# Reshaping a minibinder against Cullin-associated and neddylation-dissociated protein 1

The binder covers a helical surface and the adjoining C-terminal tail of its target, Cullin-associated and neddylation-dissociated protein 1 from Neoptera. This surface mixes hydrophobic and charged side chains.

Target sequence, possibly a single domain: MFQGYPRELLPVTVPGIPSMHICLDFIPELMSQPSIEKQVFAVDLTSYLALRYTVPKSLSVARLAVNTLATLLGVLPSVSRAQLFTPVLSSLVRICRAFPPLVDDTVQLLLQLGRMCEAQKSLIGSMPSHADFESDMKLNEMLCDESRRTYIHILKEAVLKVQVY

Starting binder: GYKIVSVDAESERKGDKVVYNAAITVEKDGEESTLYVNVEIPESVNYSPTTAQLLIAKKIQGIFDDDDLFDIGRELHSKAREEFNKLN

All structures and outcomes here are computed rather than measured. Every replacement is in the 88-residue binder; residues numbered above 100 belong to the target.

## Round 1

The replacements are valine 45 to alanine and lysine 79 to alanine. Val45, in a loop, grazes the target's Tyr165, while Lys79 in helix 2 has no lasting partner.

Predicted binding is weaker, so the starting design stays. The variant cannot be placed reliably, and such sparse original contacts do not explain why.

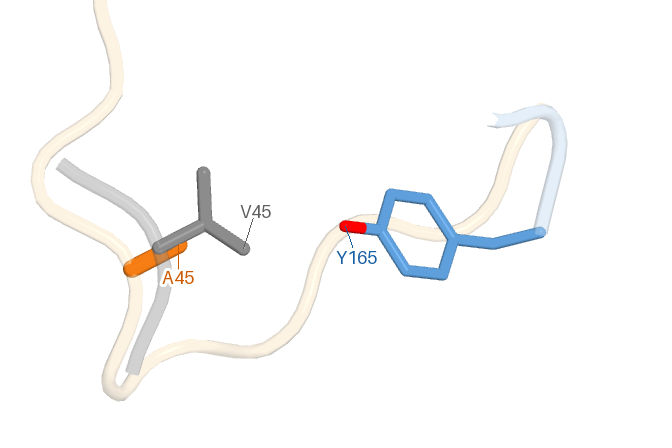
Valine 45 to alanine near Tyr165, overlaid on the earlier pose, with the old side chain gray, the new orange and the target blue. Here and below, any dashes link polar atoms that lie close in one sampled model; a bond that most other predictions lack is treated as absent in the text.

## Round 2

Glutamine 61 to lysine accompanies phenylalanine 70 to valine. Gln61 in helix 1 brushes Val159; Phe70 in helix 2 rests against Arg148, Tyr151 and Ile152.

This is a poorer predicted binder, with no dependable placement. Valine may be too small to fill the ring's space.

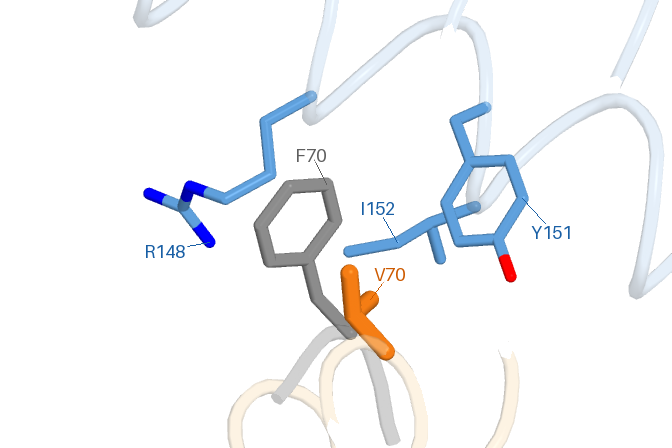
Phenylalanine 70 to valine, with target Arg148, Tyr151 and Ile152.

## Round 3

This round changes glutamate 40 to serine and aspartate 66 to glutamate. Glu40 in strand 3 skims Tyr165. Asp66 in helix 2 touches Ile152 and forms a salt bridge with Lys156.

Predicted binding weakens, and the complex becomes uncertain. Glutamate preserves the charge, so its extra length may matter, as may losing Glu40.

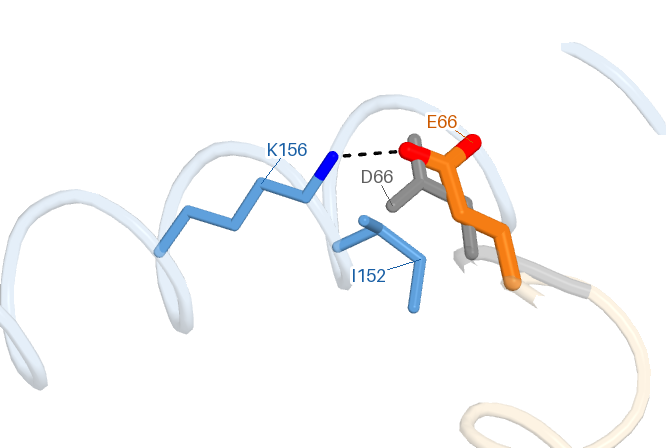
Aspartate 66 to glutamate, beside target Ile152 and Lys156.

## Round 4

Serine 48 to valine comes with lysine 58 to serine. Ser48, in a loop, hydrogen-bonds to Asp104. Lys58 in helix 1 lies along Val159, Val162 and Val164, hydrogen-bonding to the Val162 backbone.

The result is a poorer predicted binder without a settled orientation. Valine lacks a hydroxyl and serine lacks lysine's reach, so either could be responsible.

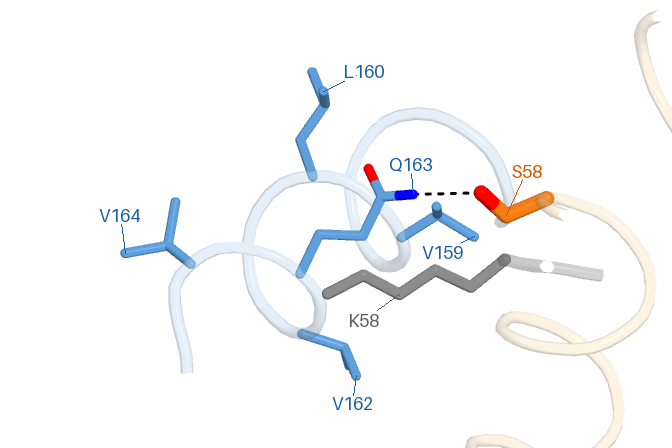
Lysine 58 to serine, with target Val159, Val162 and Val164.

## Round 5

Next come glutamine 61 to methionine and alanine 80 to serine. Gln61 only just reaches Val159, and Ala80 in helix 2 makes no consistent contact.

Predicted binding is much stronger, and both replacements enter the best design so far. Met61 lies against Lys156 and Val159, while Ser80 stays unengaged. Methionine's flexible, nonpolar chain plausibly suits valine and lysine's hydrocarbon stem, though it is not tested alone. The gain comes despite Leu54 leaving Leu155 and Lys58 losing Val162 and Val164.

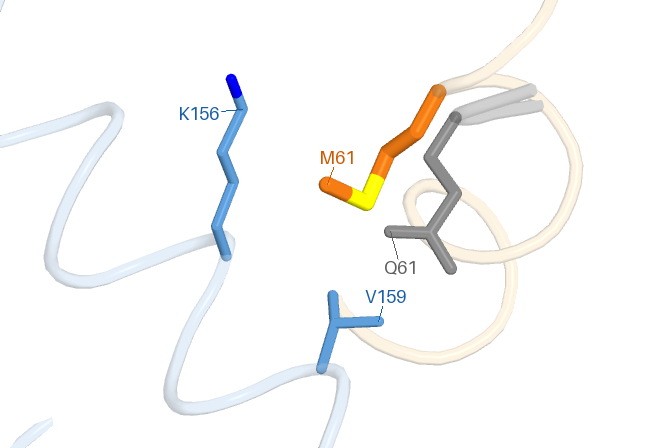
Glutamine 61 to methionine, beside target Lys156 and Val159.

## Round 6

Leucine 54 to phenylalanine is paired with phenylalanine 70 to leucine. Leu54 in helix 1 meets Ala158, Val159 and Val162; Phe70 now touches Leu111 alongside its earlier partners.

Compared with the best design so far, predicted binding is far weaker, and no reliable arrangement emerges. Both positions remain hydrophobic, suggesting that shape matters too.

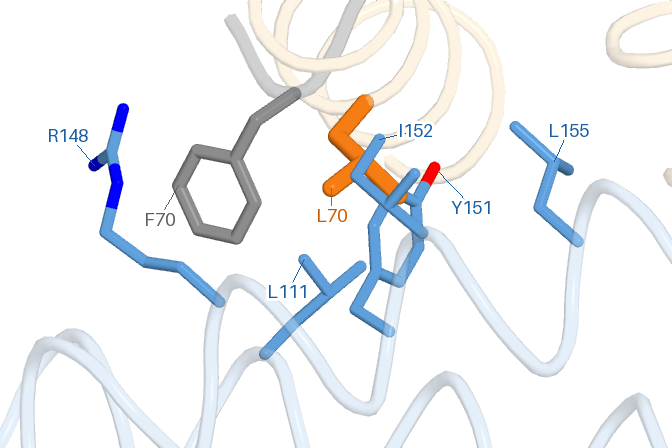
Phenylalanine 70 to leucine, overlaid on the earlier pose, with target Leu111, Arg148, Tyr151 and Ile152.

## Round 7

Helix 1 receives alanine 57 to proline and lysine 58 to arginine. The original residues touch Leu155 and Val159, respectively.

The variant is a much poorer predicted binder. Both contacts survive, but the binder shifts. Leu54 trades Ala158 for Val103, Leu55 gains Val159 and Phe70 gains Gly114, while Thr50 leaves Asp104 and Gln53 loses its hydrogen bond to Tyr151. Proline may distort the helix.

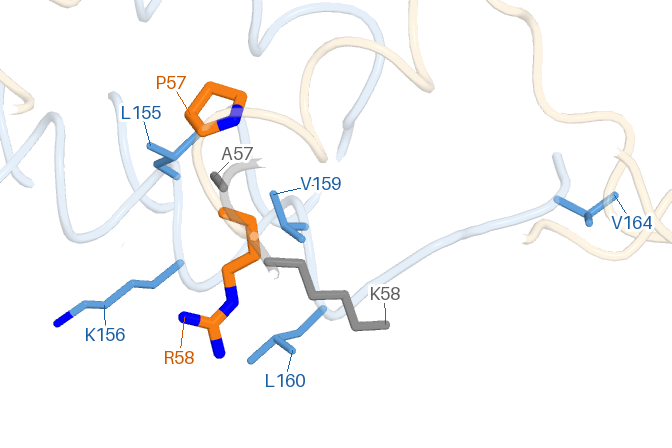
Alanine 57 to proline and lysine 58 to arginine, near target Leu155 and Val159.

## Round 8

In helix 2, aspartate 67 to asparagine joins arginine 81 to methionine. Asp67 forms a salt bridge with Arg148, as Arg81 does with Asp104.

Predicted binding falls sharply, leaving the binder's position unresolved. Neutral side chains cannot keep these charge pairs, a likely cause.

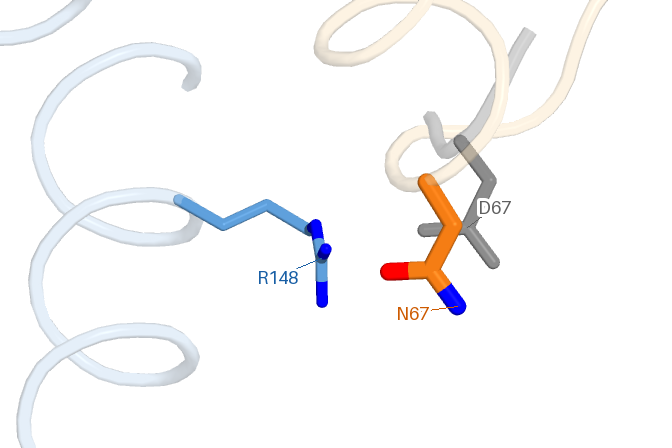
Aspartate 67 to asparagine, beside target Arg148.

## Round 9

Here the replacements are lysine 58 to arginine and phenylalanine 70 to aspartate. Lys58 touches Val159; Phe70 sits among Leu111, Arg148, Tyr151 and Ile152.

A far poorer predicted binder results, with no trustworthy placement. Putting a charge on this largely nonpolar patch is probably costly, even with Arg148 nearby.

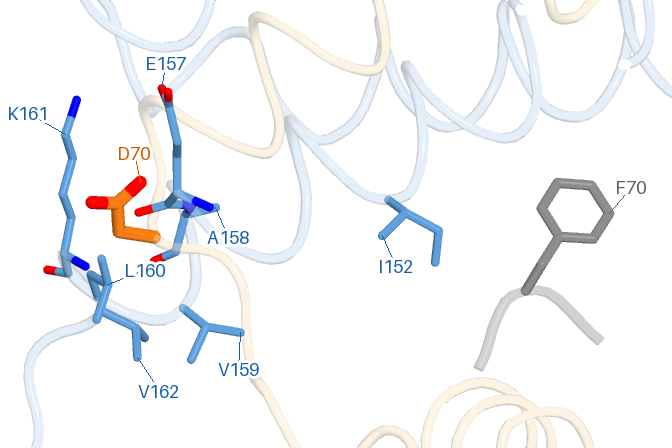
Phenylalanine 70 to aspartate, overlaid on the earlier pose, with target Ile152 and Glu157 through Val162.

## Round 10

Valine 45 to phenylalanine accompanies phenylalanine 70 to glutamate. Val45 now rests on Tyr165, and Phe70 occupies the same patch as before.

Predicted binding is much weaker, and the contacts are uncertain. A longer acid seems no substitute for the ring either, although bulk at position 45 could contribute.

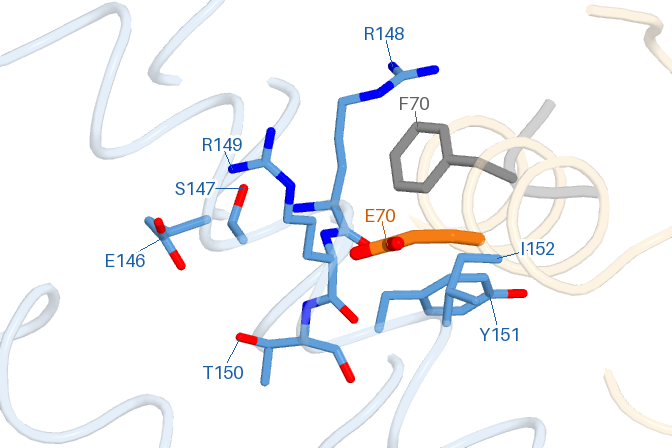
Phenylalanine 70 to glutamate, overlaid on the earlier pose, with target Glu146 through Ile152.

## Round 11

This round combines valine 45 to alanine with lysine 59 to glutamine. Val45 contacts Tyr165; Lys59 in helix 1 has no regular partner.

The pair makes a better predicted binder and is carried forward. Ala45 keeps Tyr165, which Ile41 and Leu55 now also reach, and Lys58 regains Val164. Gln59 remains unengaged. A smaller residue may let the tail settle closer, but the same alanine appears in the weaker prediction of round 1, so the accompanying changes seem to matter.

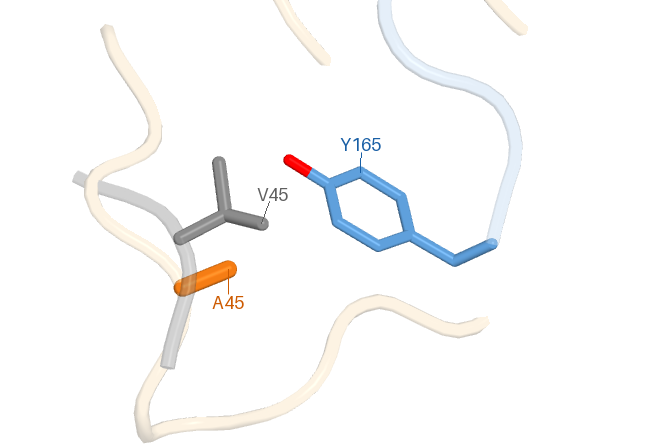
Valine 45 to alanine, beside target Tyr165.

## Round 12

Aspartate 66 to alanine is tried with arginine 81 to alanine. Asp66 touches Ile152 and pairs with Lys156; Arg81 pairs with Asp104 and hydrogen-bonds to Gln108.

Predicted binding is far weaker, without a dependable complex. Removing salt bridges at both ends of helix 2's contact face may leave it unanchored.

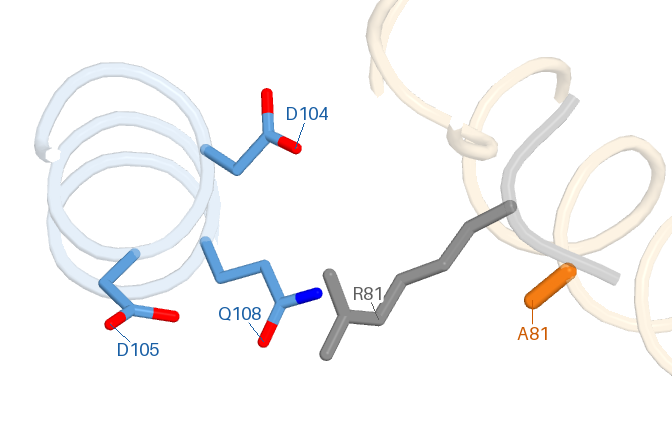
Arginine 81 to alanine, with target Asp104, Asp105 and Gln108.

## Round 13

The replacements are leucine 54 to glutamine and aspartate 66 to serine. Leu54 lies against Ala158 and Val162, while Asp66 engages Ile152 and Lys156.

This much poorer predicted binder cannot be positioned with confidence. Polarity at a hydrophobic contact, the missing charge, or both could explain it.

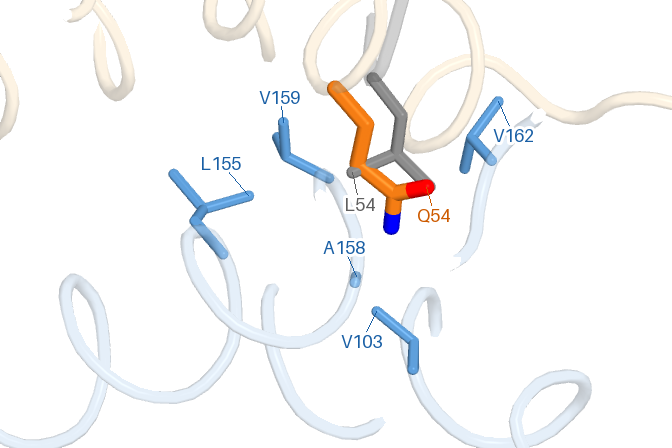
Leucine 54 to glutamine, near target Ala158 and Val162.

## Round 14

Alanine 45 to valine comes with lysine 58 to methionine. Ala45 touches Tyr165, and Lys58 spans Val159 and Val164.

Predicted binding drops steeply, and no clear placement remains. Methionine retains a long nonpolar chain, so lysine's charge may matter, or valine may crowd the tail.

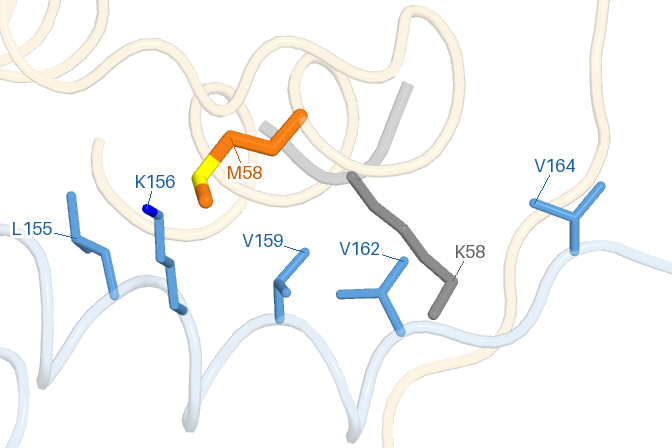
Lysine 58 to methionine, with target Val159, Val162 and Val164.

## Round 15

Alanine 45 to phenylalanine joins arginine 81 to tyrosine. Ala45 meets Tyr165; Arg81 engages Asp104 and Gln108.

Predicted binding is much weaker. Phe45 merely grazes Gln163, Tyr81 finds no stable partner, and Ile41, Pro42 and Leu55 lose Tyr165. Thr50 gains a hydrogen bond to Asp104, but Arg74 approaches the like-charged Arg148. Lost contacts and repulsion probably combine.

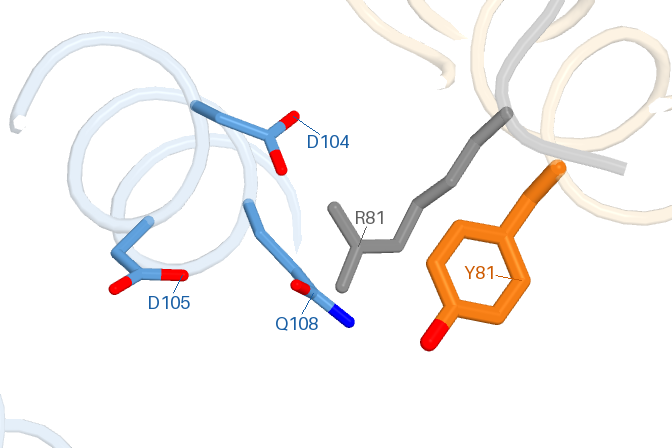
Arginine 81 to tyrosine, with target Asp104, Asp105 and Gln108.

## Round 16

Alanine 45 to lysine is paired with arginine 74 to tyrosine. Ala45 contacts Tyr165, and Arg74 in helix 2 leans on Leu111.

Predicted binding is essentially unchanged, and neither replacement is kept. Lys45 has no steady partner, and Ile41, Pro42 and Leu55 again lose Tyr165. Gains elsewhere may compensate: Tyr74 touches Leu111 and Arg115, Phe70 reaches Gly114, Thr50 hydrogen-bonds to Asp104, and Arg81 pairs with Asp105.

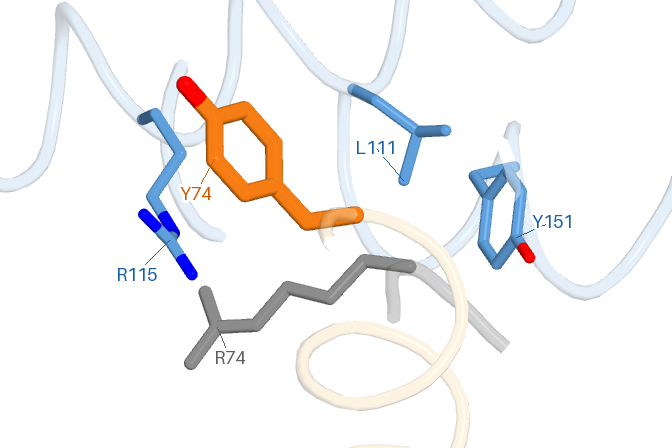
Arginine 74 to tyrosine, with target Leu111, Arg115 and Tyr151.

## What this target wants

The best design overall comes from round 11 and is a far better predicted binder than the start. It carries valine 45 to alanine, lysine 59 to glutamine, glutamine 61 to methionine and alanine 80 to serine.

Final binder: GYKIVSVDAESERKGDKVVYNAAITVEKDGEESTLYVNVEIPESANYSPTTAQLLIAKQIMGIFDDDDLFDIGRELHSKSREEFNKLN

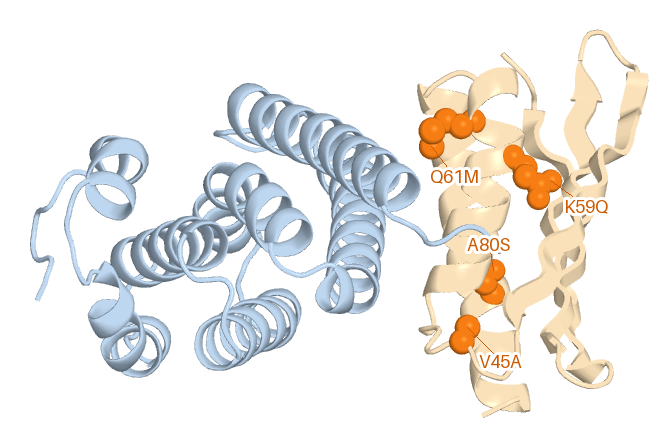
The final complex, with the target pale blue, the binder pale orange and side chains changed from the start as orange spheres.

The predictions favor a hydrophobic center: Phe70 against Leu111, Tyr151 and Ile152, Met61 against Lys156 and Val159, and Leu54, Leu55 and Lys58 along the valine-rich stretch entering the tail. Around it they favor complementary charges, with Asp66 facing Lys156, Asp67 facing Arg148 and Arg81 facing Asp104. A small residue at position 45 appears to suit Tyr165, depending on context.

Because replacements come in pairs, individual roles remain inferences. The predictions favor avoiding smaller or acidic residues at position 70, substitutes for Leu54 or Lys58, proline within helix 1, and removal of the salt bridges along helix 2.